# A nanobody against a DUF4258 domain-containing protein

The surface covered by this nanobody combined strands, loops and a helical stretch, with hydrophobic side chains lying among arginines. It belonged to a DUF4258 domain-containing protein from a Chloroflexota bacterium.

The target sequence: MELDYSDHALFRMRRRLISAESVEAVVDAPGLRVPDRNDPTIERFFGRYSLDDDRVLRVAVNTTASPWRIVTVFFDHRMRGRL

The starting nanobody: EVQLVESGGGLVQPGGSLRLSCAASGRTFDNYVMAWFRQAPGQEREFVAGIISVLDIDLYADSVRGRFTNSRDNSKNTLYLQMNSLRAEDTAVYYCAALRIGGGRSVLLSGSYAYWGQGTLVTVSS

Backbone model:
């Protein structure tokens, strides 16, 4: 899957040591997809960071762009252990 | 298994208000997306409103934003839909639905939801 990354997303990924492979895995096979409340071009993708880690990544994706654009990424503590 | 029972539908004039209720069984709210869908004659079920309690997220279709308010009472395991400023195009059967977190892909699609109530009819007419 080819994805475009915003500068903001790359900054957060570098700071939080989040790999592009993990982001791509969540976007490809999410546990849950939720539209953004305010921006209809953005959908939030939730998925486990890895099979051995119960942390959940929250990935904001502009699905109207080609390729899809990763807007931001972070761990969502409320979802931990739920996916 | 989750059981859902809707109530509160009826006949109301344009501009009026109704409050729908959805009584749910089991451990429903923390592990589920709870949503309202509606279906007008000859149409597909469409997403109206949703609550993802674990994320403190409320979602609304653009057609109802500002007029409808989704809420919950965890002590009664009940979901509510407050419908204000009703219009003729809001006429439909309204369904409560539940999606287990991790079990589906998109909260907007009716096909993602495994559990459905029987529906309650809302008619908005002069």
């Amino acid at each position: 899957m080819e994805l475009d990354y915003s500068d903001h997303a790359l900054f957060r990924m570098r700071r939080r040591l989040i790999s592009a492979e993990s982001v791509e895995a969540v976007v490809d096979a999410p546990g849950l997809r939720v539209p953004d409340r305010n921006d209809p071009t953005i959908e939030r993708f939730f998925g486990r960071y890895s099979l051995d880690d119960d942390r959940v990544l929250r990935v904001a994706v502009n699905t109207t762009a080609s390729p899809w654009r990763i807007v931001t990424v972070f761990f969502d503590h409320r979802m931990r252990g739920r996916l | 298994e989750v059981q859902l029972v809707e109530s509160g539908g009826g006949l109301v004039q344009p501009g009026g208000s109704l409050r729908l209720s959805c009584a749910a069984s089991g451990r429903t709210f923390d592990n589920y997306v709870m949503a309202w869908f509606r279906q007008a004659p000859g149409q597909e079920r469409e997403f109206v409103a949703g609550i993802i309690s674990v994320l403190d997220i409320d979602l609304y279709a653009d057609s109802v934003r500002g007029r409808f308010t989704n809420s919950r009472d965890n002590s009664k395991n009940t979901l509510y839909l407050q419908m204000n400023s009703l219009r003729a195009e809001d006429t439909a059967v309204y369904y409560c639905a539940a999606l287990r977190i991790g079990g589906g892909r998109s909260v907007l699609l009716s096909g993602s939801y495994a559990y459905w109530g029987q529906g309650t009819l809302v008619t908005v007419s002069s």

All structures here were computed, and each verdict came from a predicted interface score, not a measured affinity. Numbering ran sequentially along each chain, with no antibody scheme.

Let's begin with the starting model. The binder's CDR1 hydrogen bonded to target Arg82, and CDR2 rested against target Val34, Pro35, Phe46, Arg78, Met79 and Arg82. CDR3 followed the target strand from Leu32 to Pro35, pairing backbones with Arg33. Each variant carried a single substitution in the binder, made on the best design so far and compared with it.

## 1. Arginine in place of Val33

Arginine in place of Val33, in CDR1, was predicted to weaken binding. The valine had only grazed target Leu32, yet with arginine the nanobody could not be placed confidently on the target. A long, charged side chain may have fitted poorly beside that leucine. Valine stayed.

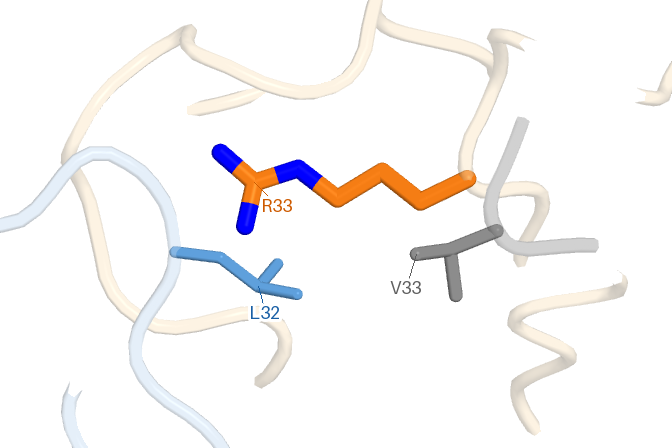
Arginine in place of binder Val33 near target Leu32, with the old side chain in gray, the new one in orange and the target in blue. The close-ups each come from a single predicted structure, whose polar contacts are dashed; a bond that most other predictions lack is treated as absent in the text.

## 2. Threonine in place of Val107

With threonine in place of Val107, in CDR3, the ranking hardly moved. Valine had nestled against target Leu32, Val34 and Pro35 and paired backbones with Arg33, whereas the more polar threonine merely brushed Arg33.

Other contacts may have compensated. Binder Leu55 met target Arg78, binder Leu109 met target Pro35, and a backbone hydrogen bond to target Arg33 passed from binder Arg105 to Ser106. The substitution was not kept.

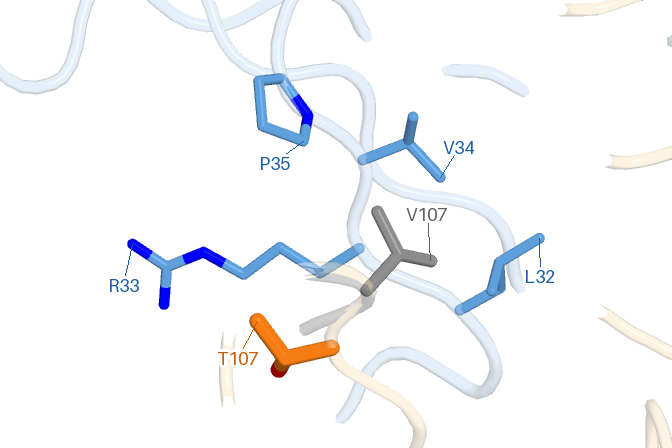
Threonine in place of binder Val107, with target Leu32, Arg33, Val34 and Pro35.

## 3. Asparagine in place of Ala114

Asparagine in place of Ala114, late in CDR3, was about equal by the score. Neither residue made lasting contact with the target, so the new amide apparently had no partner across the interface. Alanine remained.

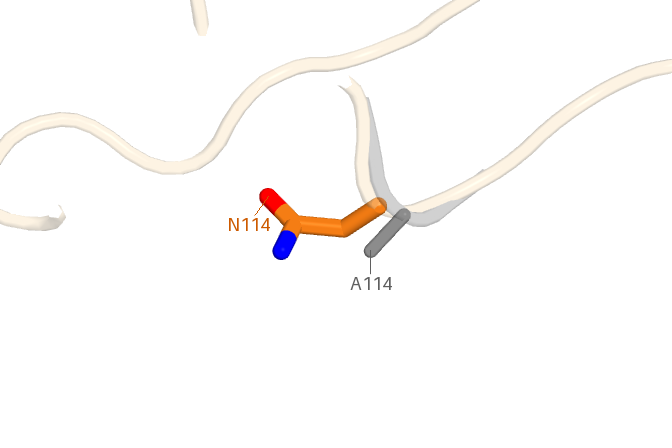
Asparagine in place of binder Ala114, with no target residue close enough to draw.

## 4. Aspartate in place of Ile57

Aspartate in place of Ile57, in CDR2, was predicted to strengthen binding. Isoleucine had made only glancing contact with target Arg44. Aspartate lay against target Arg37 and formed salt bridges with both Arg37 and Arg44.

Pairing a carboxylate with these positive side chains probably outweighed the packing lost elsewhere, between binder Leu59 and target Pro35 and between binder Val107 and target Leu32. This variant became the best design so far.

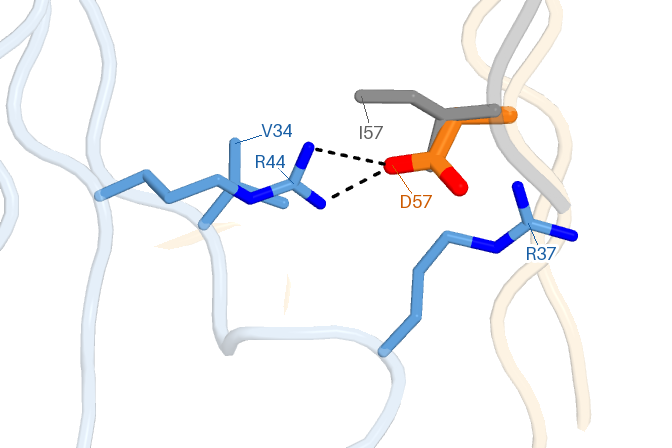
Aspartate in place of binder Ile57, with target Val34, Arg37 and Arg44.

## 5. Asparagine in place of Gly104

The variant with asparagine in place of Gly104, in CDR3, ranked lower. Glycine had shared a backbone hydrogen bond with target Gly31, which asparagine only skimmed. Notice how the change spread: binder Gly102 also lost its backbone bond to Gly31, and binder Arg105 and Val107 lost theirs to target Arg33.

In exchange, binder Ser106 bonded to the Arg33 backbone, while binder Leu59 and Arg105 met target Arg37 and Pro30, respectively. Glycine can adopt backbone angles that most residues cannot, and the loop may have needed that freedom to follow the strand. It was retained.

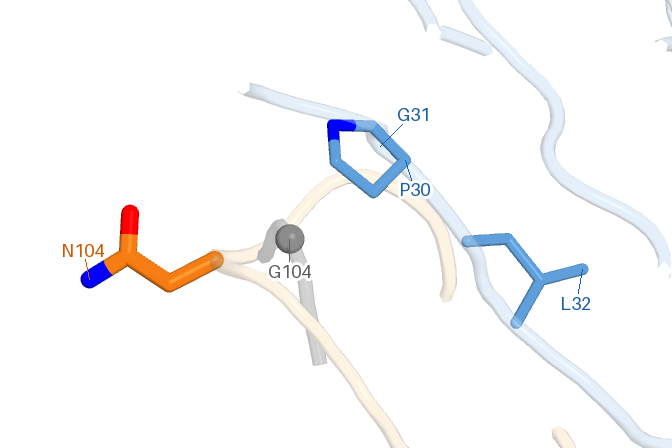
Asparagine in place of binder Gly104, with target Pro30, Gly31 and Leu32.

## 6. Proline in place of Val33

Proline in place of Val33, back in CDR1, was far inferior by the score and was discarded. Where valine had lightly touched target Leu32, there was now no reliable model of the complex. So faint a contact hardly explained the drop. Since arginine had also ranked lower, valine may have supported a local shape that neither a long side chain nor proline's constrained backbone could preserve.

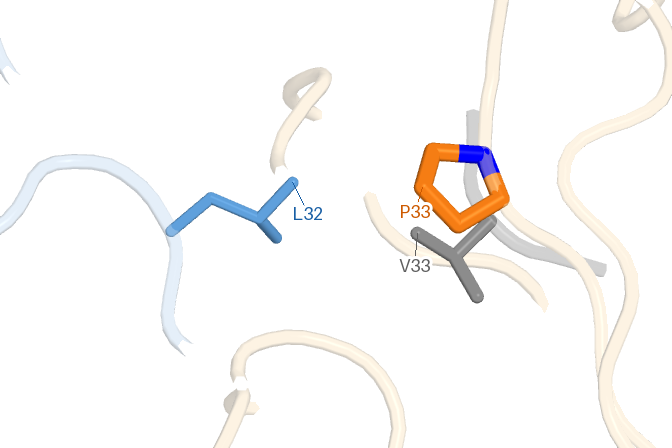
Proline in place of binder Val33, overlaid on the earlier design's pose, with target Leu32.

## 7. Aspartate in place of Asn31

Aspartate in place of Asn31, in CDR1, left predicted binding essentially unchanged. A hydrogen bond to target Arg82 became a salt bridge, while binder Ile101 lost its packing against target Leu83. The charge may have added little where a polar contact already existed, or the gain and loss may have cancelled. Asparagine stayed.

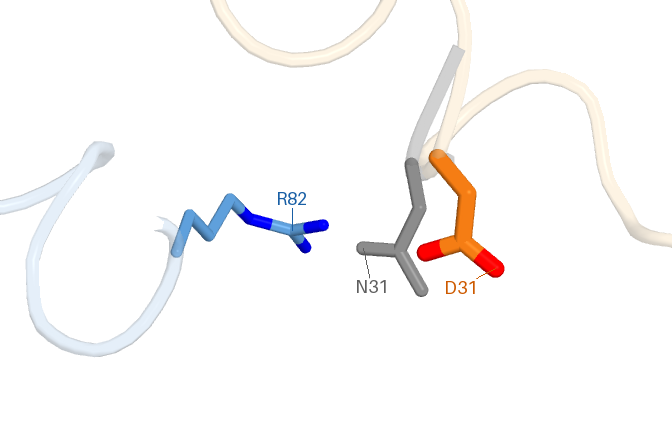
Aspartate in place of binder Asn31, with target Arg82.

## 8. Glutamate in place of Leu55

Glutamate in place of Leu55, in CDR2, was predicted to weaken binding greatly. Leucine had sat against target Phe46 and Met79, with a backbone hydrogen bond to target Arg78. With glutamate, no dependable binding arrangement emerged.

Despite the arginines nearby, this side chain's immediate partners had been hydrophobic, and burying a carboxylate among them was probably costly. Leucine was kept.

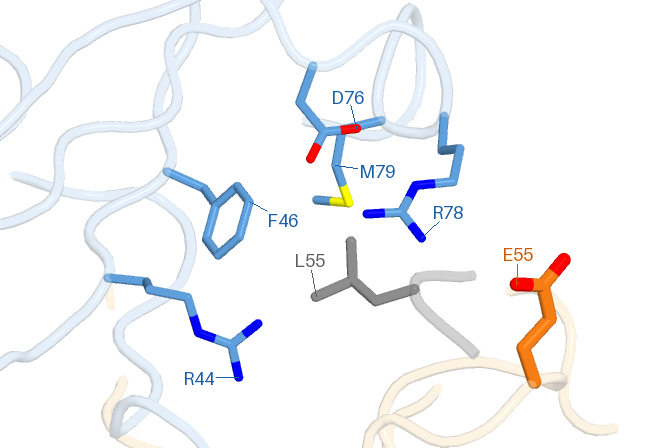
Glutamate in place of binder Leu55, overlaid on the earlier design's pose, with target Arg44, Phe46, Asp76, Arg78 and Met79.

## 9. Histidine in place of Leu99

Histidine in place of Leu99, early in CDR3, ranked about level with the best design so far. Leucine's light touch on target Leu32 gave way to no persistent contact, and binder Arg105 lost its backbone bond to target Arg33. Neither loss seemed to matter much here, and the variant was set aside.

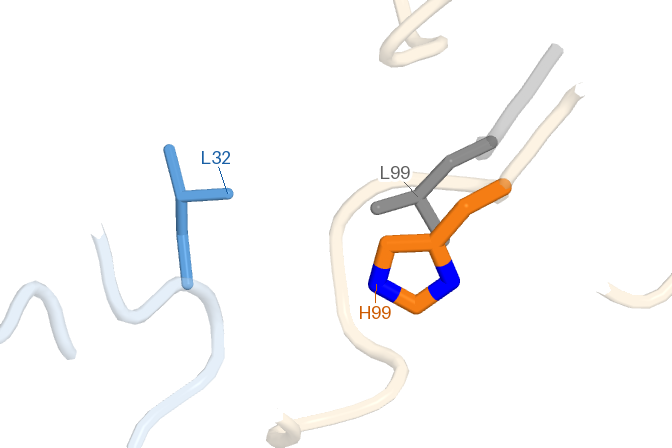
Histidine in place of binder Leu99, with target Leu32.

## 10. Threonine in place of Ser106

By the score, threonine in place of Ser106, in CDR3, was inferior. Both residues just brushed target Arg33, and binder Leu59 even regained contact with target Pro35, so the contacts did not explain the result. Perhaps the extra methyl group hindered the loop's preferred shape. Serine remained.

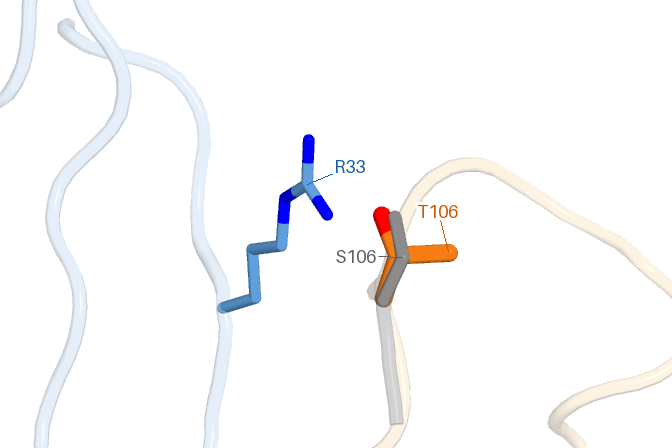
Threonine in place of binder Ser106, with target Arg33.

## 11. Lysine in place of Ser106

Lysine in place of Ser106, at the same CDR3 position, ranked lower and was dropped. Unlike serine, lysine pressed against target Arg33, bringing positive charges together. Repulsion may have contributed, but it could not account for neutral threonine. A reading that covered both variants was that this position preferred a small side chain.

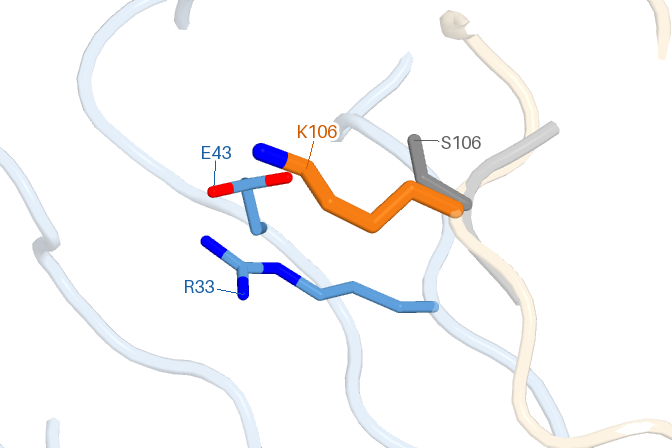
Lysine in place of binder Ser106, with target Arg33 and Glu43.

## 12. Glycine in place of Arg105

Glycine in place of Arg105, in CDR3, was superior by the score. The backbone hydrogen bond to target Arg33 survived, and binder Ile101 lost its packing against target Leu83, so the contacts offered no clear reason for the gain.

Glycine may have eased the loop along the strand, or shedding a positive charge may have helped near an arginine-rich surface. Gly105 was carried forward alongside Asp57.

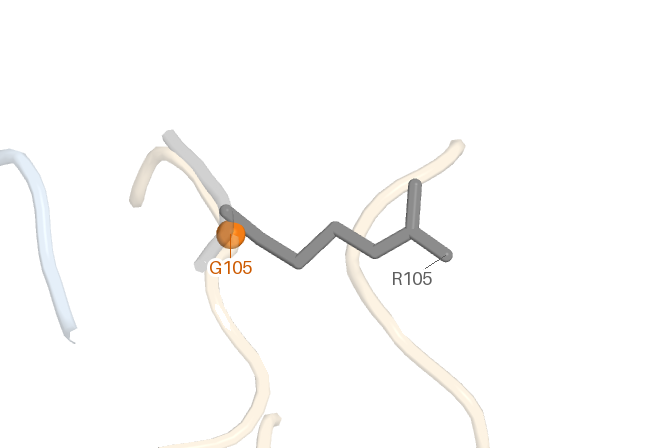
Glycine in place of binder Arg105, with no target residue near enough to draw.

## 13. Leucine in place of Gly103

Leucine in place of Gly103, in CDR3, made no appreciable difference to the ranking. Like glycine, it had only marginal contact with target Gly31. The loop seemed to accept the bulk without putting it to use, and glycine stayed.

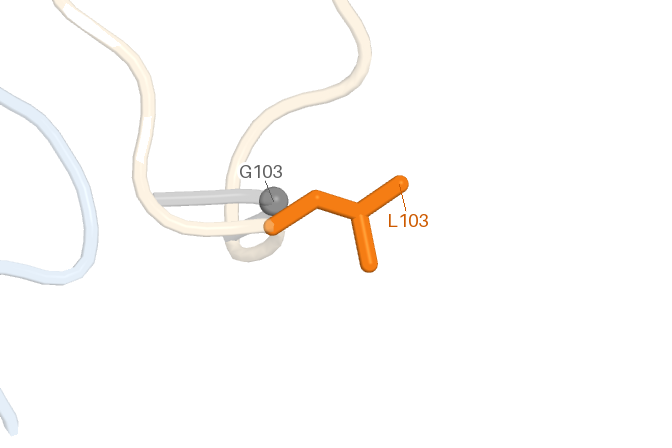
Leucine in place of binder Gly103, with no target residue close enough to show.

## 14. Tryptophan in place of Val54

With tryptophan in place of Val54, in CDR2, predicted binding held roughly steady. Valine had leaned on target Arg78, Met79 and Arg82, and tryptophan kept only Met79 and Arg82. Meanwhile binder Leu55 picked up packing with target Arg78, binder Ile101 met target Leu32, and the binder's framework Arg65 hydrogen bonded to the backbone of target Arg37.

The large ring apparently rearranged contacts for no net benefit, and it was not adopted.

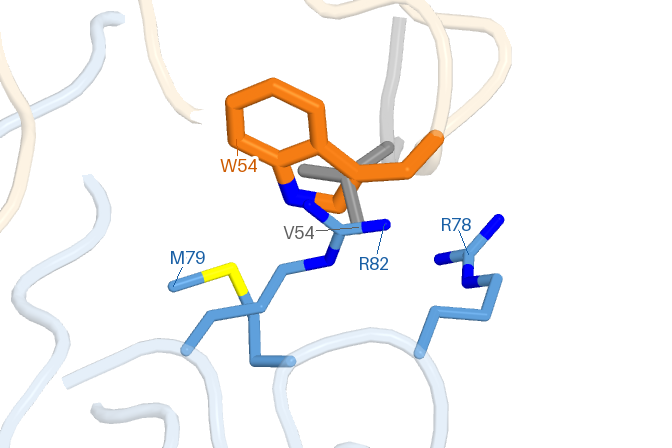
Tryptophan in place of binder Val54, with target Arg78, Met79 and Arg82.

## 15. Phenylalanine in place of Ile101

The variant with phenylalanine in place of Ile101, in CDR3, ranked higher. Isoleucine had only just reached target Met79, Arg82 and Leu83, whereas phenylalanine settled against target Leu32, Met79 and Arg82. Its broad ring plausibly filled the space between strand and helix.

Binder Leu55 also gained packing with target Arg78, and binder Arg65 bonded to the backbone of target Arg37. But we saw those same gains with Trp54, without improvement, which pointed to the phenylalanine's own packing as the likelier cause. Phe101 joined the best design so far.

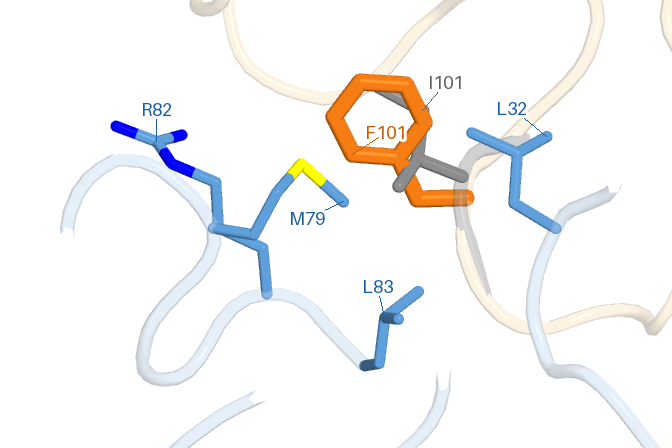
Phenylalanine in place of binder Ile101, with target Leu32, Met79, Arg82 and Leu83.

## 16. Alanine in place of Gly103

Alanine in place of Gly103, in CDR3, scored about the same and was not kept. Contact with target Gly31 remained faint. Together with the leucine variant, this suggested that position 103 tolerated a nonpolar side chain, small or large, but gained nothing from it.

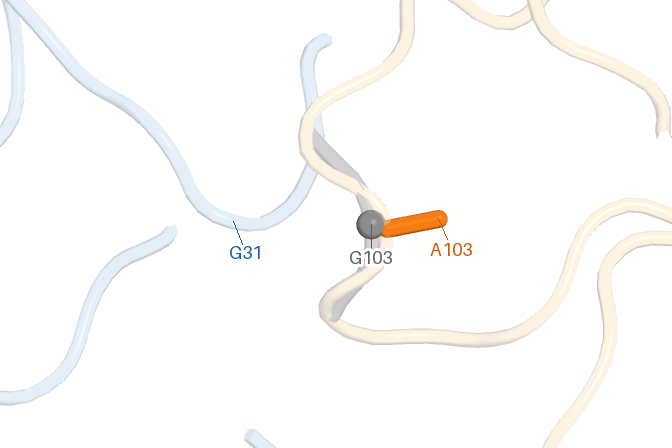
Alanine in place of binder Gly103, with target Gly31.

## 17. Proline in place of Ser110

Proline in place of Ser110, in CDR3, had little effect on predicted binding. Neither residue engaged the target consistently, and this part of the loop apparently accommodated a stiffer backbone. Serine was retained.

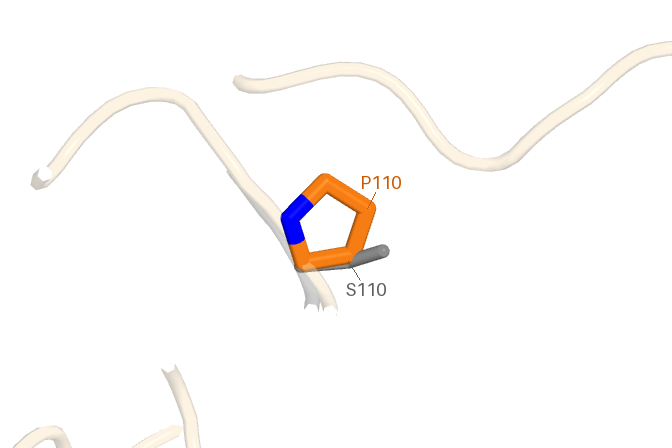
Proline in place of binder Ser110, with no target residue near enough to show.

## What this target wanted from a binder

The best design overall carried aspartate in place of Ile57, glycine in place of Arg105 and phenylalanine in place of Ile101. It ranked far higher than the start, although its interface was predicted with only moderate confidence.

Its sequence: EVQLVESGGGLVQPGGSLRLSCAASGRTFDNYVMAWFRQAPGQEREFVAGIISVLDDDLYADSVRGRFTNSRDNSKNTLYLQMNSLRAEDTAVYYCAALRFGGGGSVLLSGSYAYWGQGTLVTVSS

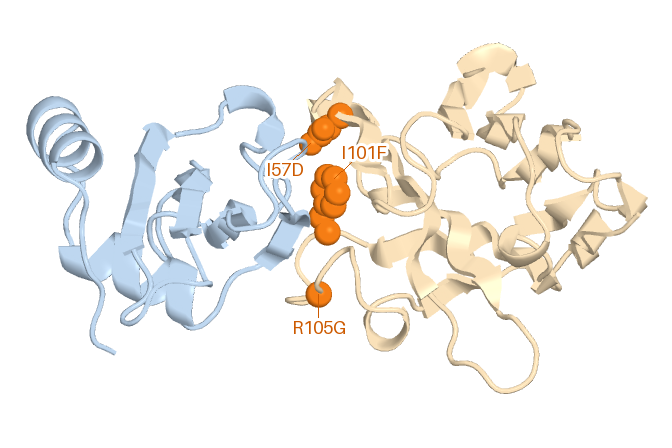
The whole final complex, with the target in pale blue, the binder in pale orange and the side chains that differ from the start as orange spheres.

So what did the predictions favor? Around target Leu32, Phe46 and Met79, they favored hydrophobic side chains: leucine at binder position 55 and an aromatic ring at 101, with valine retained at 33. Opposite target Arg37 and Arg44, they favored aspartate at binder position 57. Binder Ile52, Leu59, Val107 and Leu108 covered target Val34 and Pro35 in the final model, while binder Asp30 and Asn31 hydrogen bonded to target Arg82, though none of these was shown to be essential.

Along the target strand, the predictions favored small residues and backbone pairing. Binder Gly102 and Gly104 bonded to target Gly31, and binder Gly105 and Val107 bonded to target Arg33, with serine preferred between them.

The choices to avoid, by these predictions, were glutamate at binder position 55, arginine or proline at 33, asparagine at 104, and threonine or lysine at 106. Above all, placement mattered: against the same arginine-rich target, an acidic side chain ranked higher at binder position 57, about level at 31 and far lower at 55.